Interviewer: What surface of the target does the binder cover?

Designer: A mostly loop-built patch on a Vibrio glycosidase, possibly a single domain of the enzyme, with tryptophans, a tyrosine and several charged side chains. All structures and binding effects here are computed, not measured.

Interviewer: The target sequence is: MALTSVNLDMMTNCALPDSAELGPLSKDIFVVGSFPNADWKHIVQRKLTYKGNNVYQVVTDEVAGKYKMQYAAEQWKPQFTAKGKKLTVGQLNELTYGGYGTDTKLEIKEPGKYVWRLEFKDNGSPYSIMISKCQ

Our 68-residue starting minibinder is: SSEEAMEAFKLEQYPIMVAQQPILFKRFVKENGLEGLSPKAKEELFDIFAGEMEIEFRRLMTKVEALQ

Backbone model:
């Protein structure tokens, strides 16, 4: 099965405006993980916002390091993970419902601004995940 | 490898943590005099309580992993 997204050029776009439309998720979703000064907390700087076309994004400042992470609502209902529990900067991967006690591994090799991207199917089920360095 | 052992440990410990959520929540409610809350309020409080246990589980696993 080939994982595709019609918005490939927009996967690295860190200036996408918020949409006035409601997205398929009923709760706010955050990038949570072992990041410095976040330590698995749901912080406002990591809250994804709806961009239209079933896409949610957040832009964050990151330091180089190896991290564990998930996408989660504040009560961890829902939570999502990358298929295979690994996310590589610049590489599109499949998004799945929650980790079962193990989390997505990620290495950030260069400090800077990054865009985190979730894409859903029209029915609200998870489709794809990507993190990209902003240009 | 130590990474594989750590993953297996997390997989073993996670369902134990989940099973503890209602047990520890009932104790929390009793110890803090919250038995009079409505069922809806208790459900909302439970979701918050369980979410905090999720965070603490991951913080603990991160510390354990760093000690390996």
């Amino acid at each position: 099965m080939a994982l595709t997204s019609v918005n490939l050029d927009m996967m690295t776009n860190c200036a996408l405006p918020d949409s006035a439309e409601l997205g398929p998720l009923s709760k706010d979703i955050f990038v949570v993980g072992s990041f410095p000064n976040a330590d698995w907390k749901h912080i406002v700087q990591r809250k994804l916002t709806y961009k239209g076309n079933n896409v949610y994004q957040v832009v964050t400042d990151e330091v180089a390091g190896k991290y564990k992470m998930q996408y989660a609502a504040e009560q961890w209902k829902p939570q999502f993970t990358a298929k295979g529990k690994k996310l590589t900067v610049g590489q599109l991967n499949e998004l799945t419902y929650g980790g079962y006690g193990t989390d997505t591994k990620l290495e950030i090799k260069e400090p800077g601004k990054y865009v985190w991207r979730l894409e859903f199917k029209d029915n609200g089920s998870p489709y794809s995940i990507m993190i990209s360095k902003c240009q | 490898s130590s990474e594989e052992a750590m993953e297996a440990f997390k997989l073993e410990q996670y369902p134990i943590m989940v099973a503890q959520q209602p047990i520890l929540f009932k104790r929390f409610v009793k110890e803090n005099g919250l038995e009079g809350l409505s069922p809806k309020a208790k459900e909302e409080l439970f979701d918050i309580f369980a979410g905090e246990m999720e965070i603490e589980f991951r913080r603990l696993m991160t510390k354990v992993e760093a000690l390996q």

How do they meet?

Designer: The binder's first helix lies along the target's Y100, G101 and T102. Its second covers target W40 and W76, with binder R58 and R59 forming salt bridges to target D103 and D39.

Interviewer: What does the replacement L11M do?

Designer: It is predicted to impair binding. Binder L11 rests against target T102. Methionine is also hydrophobic, though more flexible, but the mutant has no reliable docking, so the contacts offer no explanation.

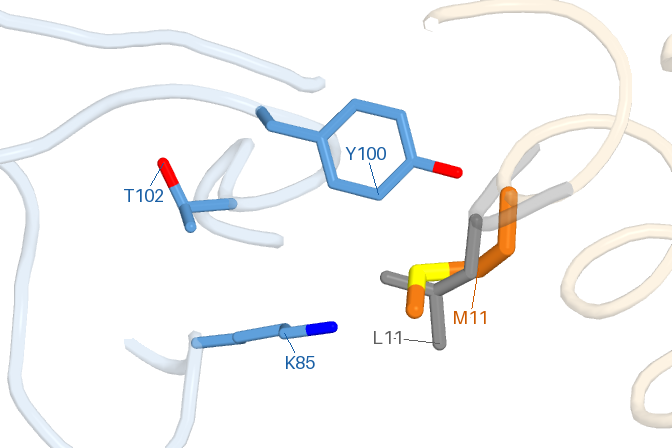
L11M near target Y100 and T102, with the old side chain gray, the new one orange and target residues blue. In every panel, a dashed line is a polar contact in that particular model; the discussion ignores those that don't recur across predictions.

Interviewer: And Y14D?

Designer: The calculation strongly disfavors it. Binder Y14 lies against target Y100 and G101, and with aspartate the binding mode becomes uncertain. A short, charged side chain probably cannot cover that surface as a ring does.

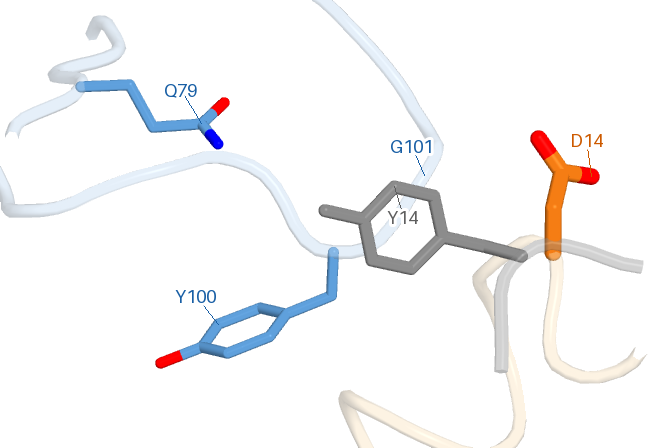
Y14D laid onto the parent's pose, near target Y100 and G101.

Interviewer: What about F57S, in the second helix?

Designer: That mutant is far inferior by the score, and cannot be placed with confidence. Binder F57 only grazes target G101, so its ring may matter more for supporting the binder's own structure.

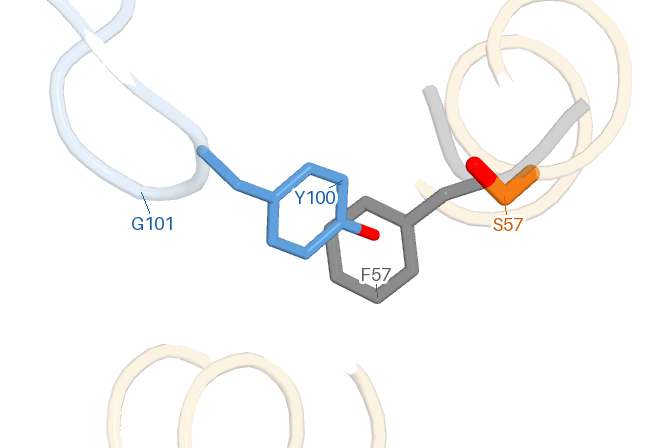
F57S beside target Y100 and G101.

Interviewer: How does K10Q fare?

Designer: It is favored by the calculation. Binder K10 touches target T102 but sits near another positive charge, target K68. Neutral glutamine removes that likely repulsion and hydrogen-bonds to target D103 and the G101 backbone. Elsewhere, binder E7 gains a salt bridge to target K105, while binder R58 loses its hydrogen bond to target Q79. This mutant becomes the parent sequence.

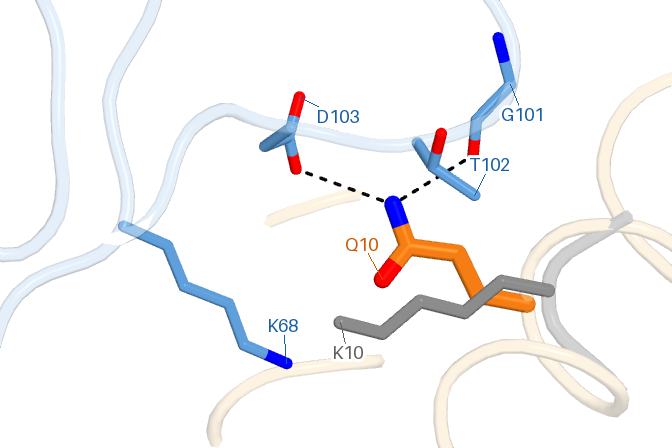
K10Q among target K68, G101, T102 and D103.

Interviewer: What happens with Y14H on that parent?

Designer: Binding is predicted to weaken. Histidine keeps contact with target Y100 but not G101. Binder Q10, F57 and R58 now meet Y100 too, while Q10 loses both hydrogen bonds and L11 leaves target T102. The loop seems to sit differently, at the expense of its polar contacts.

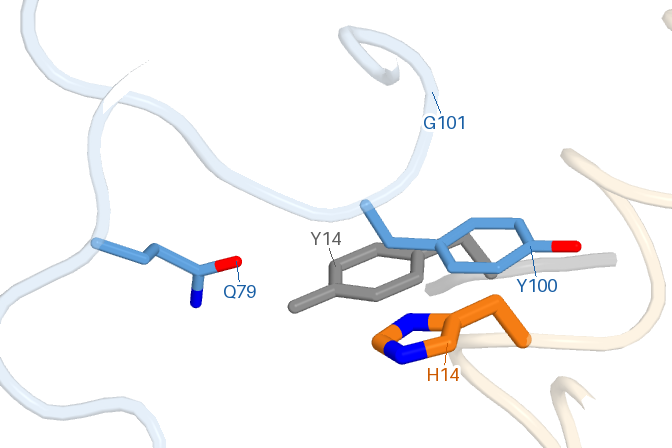
Y14H with target Q79, Y100 and G101.

Interviewer: And G51F?

Designer: By the score it is much inferior, with no dependable bound arrangement. Binder G51 skims target E74, Q75 and W76. Glycine has no side chain, and there is probably no room for a phenyl ring.

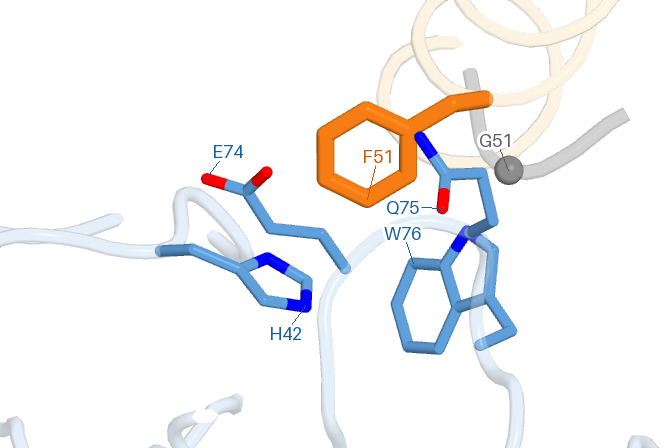
G51F facing target H42, E74, Q75 and W76.

Interviewer: What does Y14Q give?

Designer: A mutant the calculation disfavors. The glutamine hydrogen-bonds to the target's G101 backbone, but the ring's packing is gone and binder Q10 loses its own bond to that backbone. The contact of binder L11 with target T102 and the salt bridge from binder D47 to target K77 also disappear. The new bond apparently does not repay those losses.

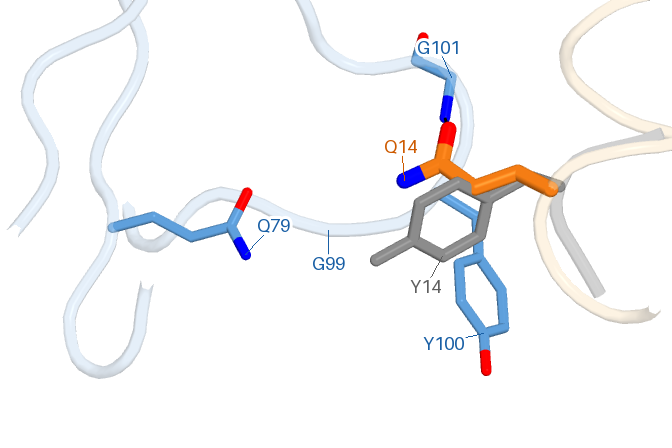
Y14Q alongside target G99, Y100 and G101.

Interviewer: What about I48N?

Designer: That is predicted to improve binding. Binder I48 has no lasting contact with the target, whereas asparagine hydrogen-bonds to target Q75. An amide plausibly suits this polar neighbor better than a hydrocarbon does. The parent sequence now carries K10Q/I48N.

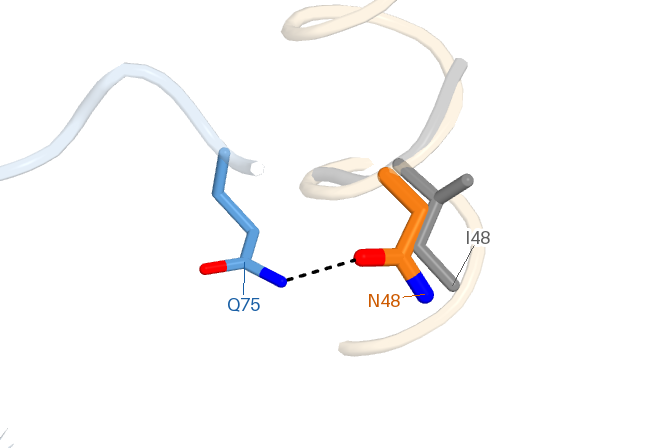
I48N next to target Q75.

Interviewer: How about F57K?

Designer: It is heavily disfavored by the calculation. The phenylalanine's light touch on target G101 gives way to an uncertain docking. Lysine is long but, like serine, lacks a ring, which suggests that length alone is not enough.

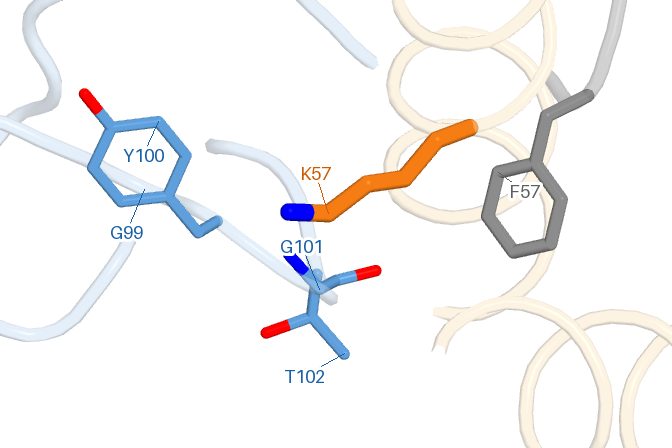
F57K laid onto the parent's pose, near target Y100, G101 and T102.

Interviewer: And Y14H, now that N48 is present?

Designer: It is predicted to impair binding severely. Again histidine keeps target Y100 and loses G101, binder Q10, F57 and R58 gather against Y100, and Q10's hydrogen bonds and L11's contact with target T102 vanish.

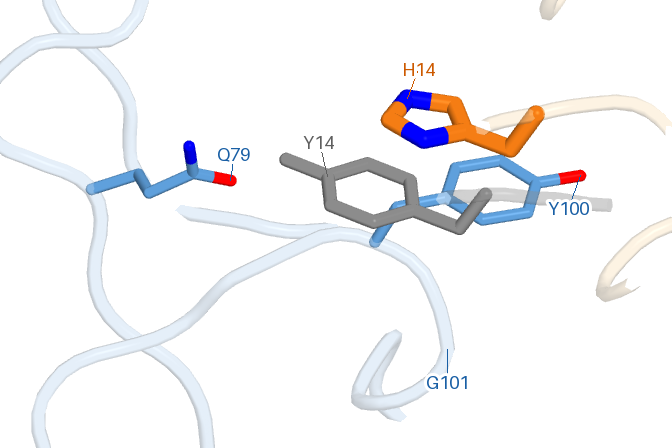
Y14H near target Q79, Y100 and G101.

Interviewer: What does L11M do on this parent?

Designer: The mutant is far inferior by the score. Methionine contacts target Y100 where leucine contacts T102. Binder Q10, F57 and R58 also meet Y100, Q10 gives up both hydrogen bonds, and binder Y14 leaves target G101. This resembles the shift with Y14H and may be costly for the same reason.

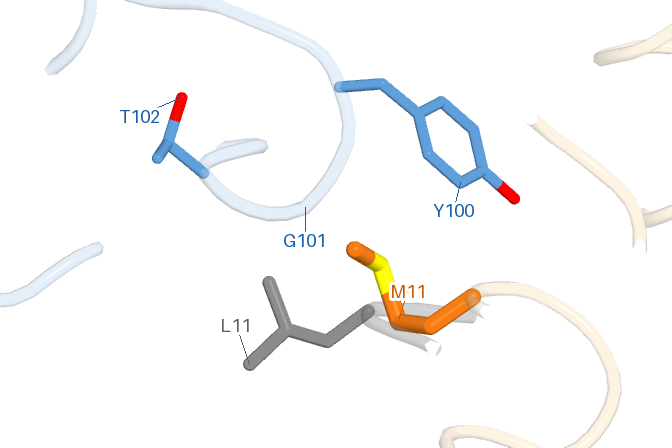
L11M beside target Y100, G101 and T102.

Interviewer: And F57Y?

Designer: The score is essentially unchanged. Tyrosine keeps the ring, and its hydroxyl turns a glancing contact into a hydrogen bond with the target's G101 backbone. Binder Q10 loses its bond to target D103, so the two effects may cancel. The parent keeps F57.

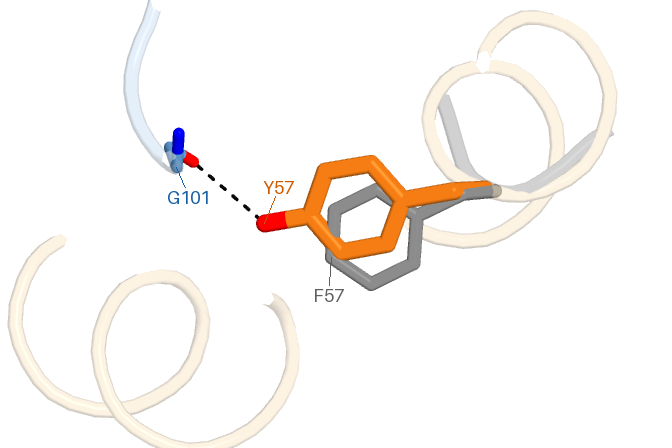
F57Y next to target G101.

Interviewer: What comes of L11M/Y14H/I55T together?

Designer: The combination is superior by the score and becomes the parent sequence. Binder M11 keeps leucine's contact with target T102 and adds G101, while binder H14 touches G101 without tyrosine's contact to Y100. Binder I55 nestles against target W40, H42 and W76; threonine retains the W40 packing and hydrogen-bonds to W76. Q10's bonds survive.

L11M and Y14H are each disfavored alone, so their effects evidently depend on context. No mutant isolates I55T, and none of the three can take the credit.

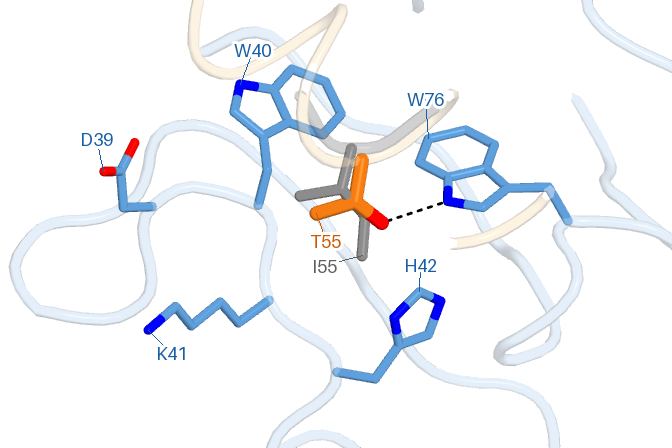
I55T among target W40, H42 and W76.

Interviewer: What about M11L/N48I/T62D?

Designer: The calculation disfavors it by a wide margin. Binder L11 meets target Y100 instead of G101 and T102, and I48 cannot keep asparagine's hydrogen bond to target Q75. Binder D62 preserves threonine's bond to target W40 and pairs with target K68, but approaches the negative charge of target D39. Binder Q10 loses both bonds and H14 leaves G101. New hydrogen bonds, from binder R58 to target Q79 and the binder's G51 backbone to target W76, apparently fail to compensate. The blame cannot be divided among the replacements.

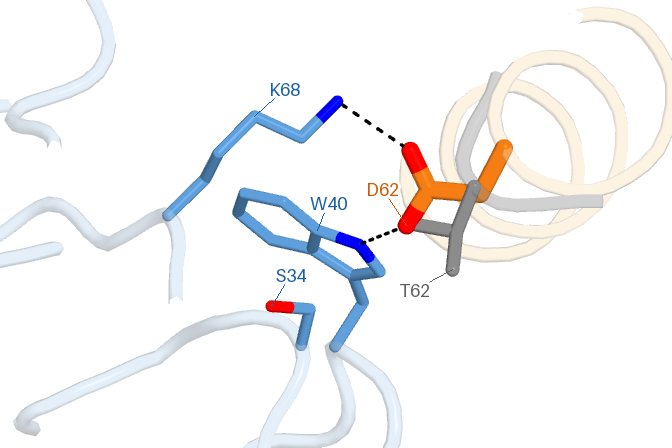
T62D with target S34, W40 and K68.

Interviewer: And Q10H/H14G/D47L?

Designer: A large loss of binding is predicted. Binder H10 leans on target Y100 and G101 without glutamine's hydrogen bonds. Binder G14 hardly reaches the loop, and M11 loses G101, although V18 gains contact with Y100. Binder L47 merely brushes target Q75 and K77, where aspartate sits against Q75. Any of these changes could contribute.

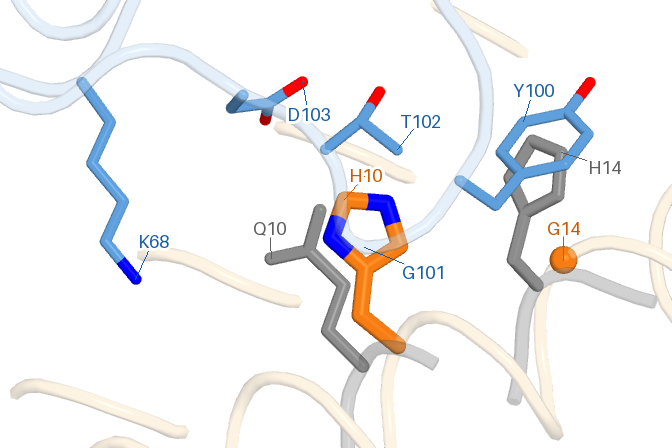
Q10H and H14G near target Y100, G101, T102 and D103.

Interviewer: What of Q10D/M11E/V18E?

Designer: It is inferior by the score. Binder D10 makes no stable target contact, E11 keeps target T102 but loses G101, and H14 loses G101 too. Binder position 18 stays clear of the target either way. Three added acids may be unwelcome on a helix facing target D103, but their effects are not separable.

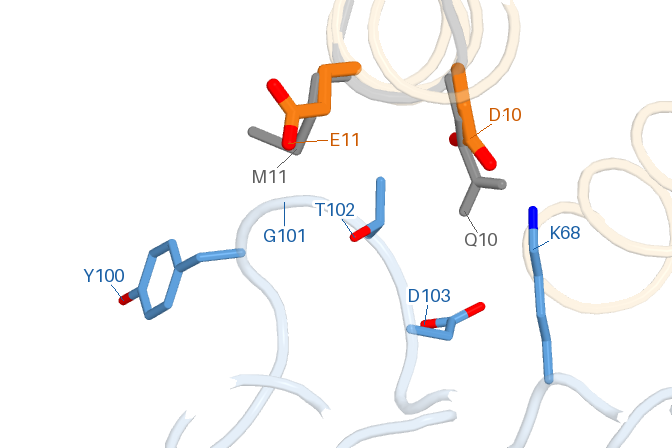
M11E and Q10D near target K68, G101, T102 and D103.

Interviewer: Which design comes out best overall?

Designer: The one carrying K10Q/L11M/Y14H/I48N/I55T. It is far superior to the start by the score, and its interface is predicted with confidence.

Its sequence is: SSEEAMEAFQMEQHPIMVAQQPILFKRFVKENGLEGLSPKAKEELFDNFAGEMETEFRRLMTKVEALQ

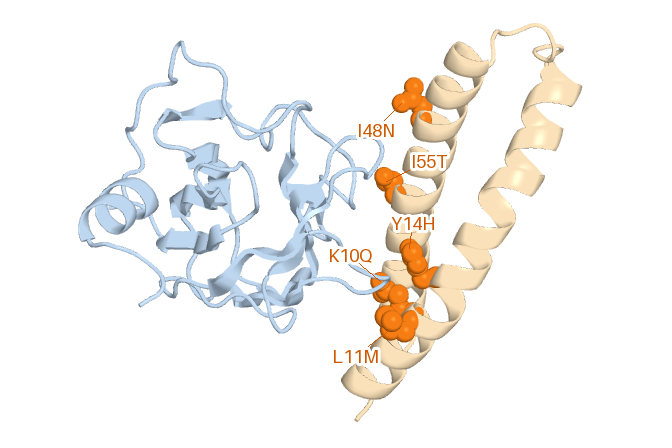
The final complex, with the target pale blue, the binder pale orange and side chains that differ from the start as orange spheres.

Interviewer: So what does this target want from a binder?

Designer: On the first helix, the predictions favor a neutral amide at position 10, bonding to target G101 and D103. Positions 11 and 14 should cover the G101 loop, either as leucine and tyrosine or, in the best design, as methionine and histidine accompanied by T55.

On the second helix, they favor an amide at 48 for target Q75, glycine over a bulky ring at 51, and an aromatic at 57. Binder E54, T55, R58, R59 and T62 cover the target's two tryptophans, while R58, R59 and E65 pair with target D103, D39 and K68, respectively. Several of these positions are never varied, so their value is inferred from contacts.

The predictions argue against lysine near target K68, replacing 11 or 14 alone, and changes that gain contact with target Y100 at the cost of Q10's hydrogen bonds.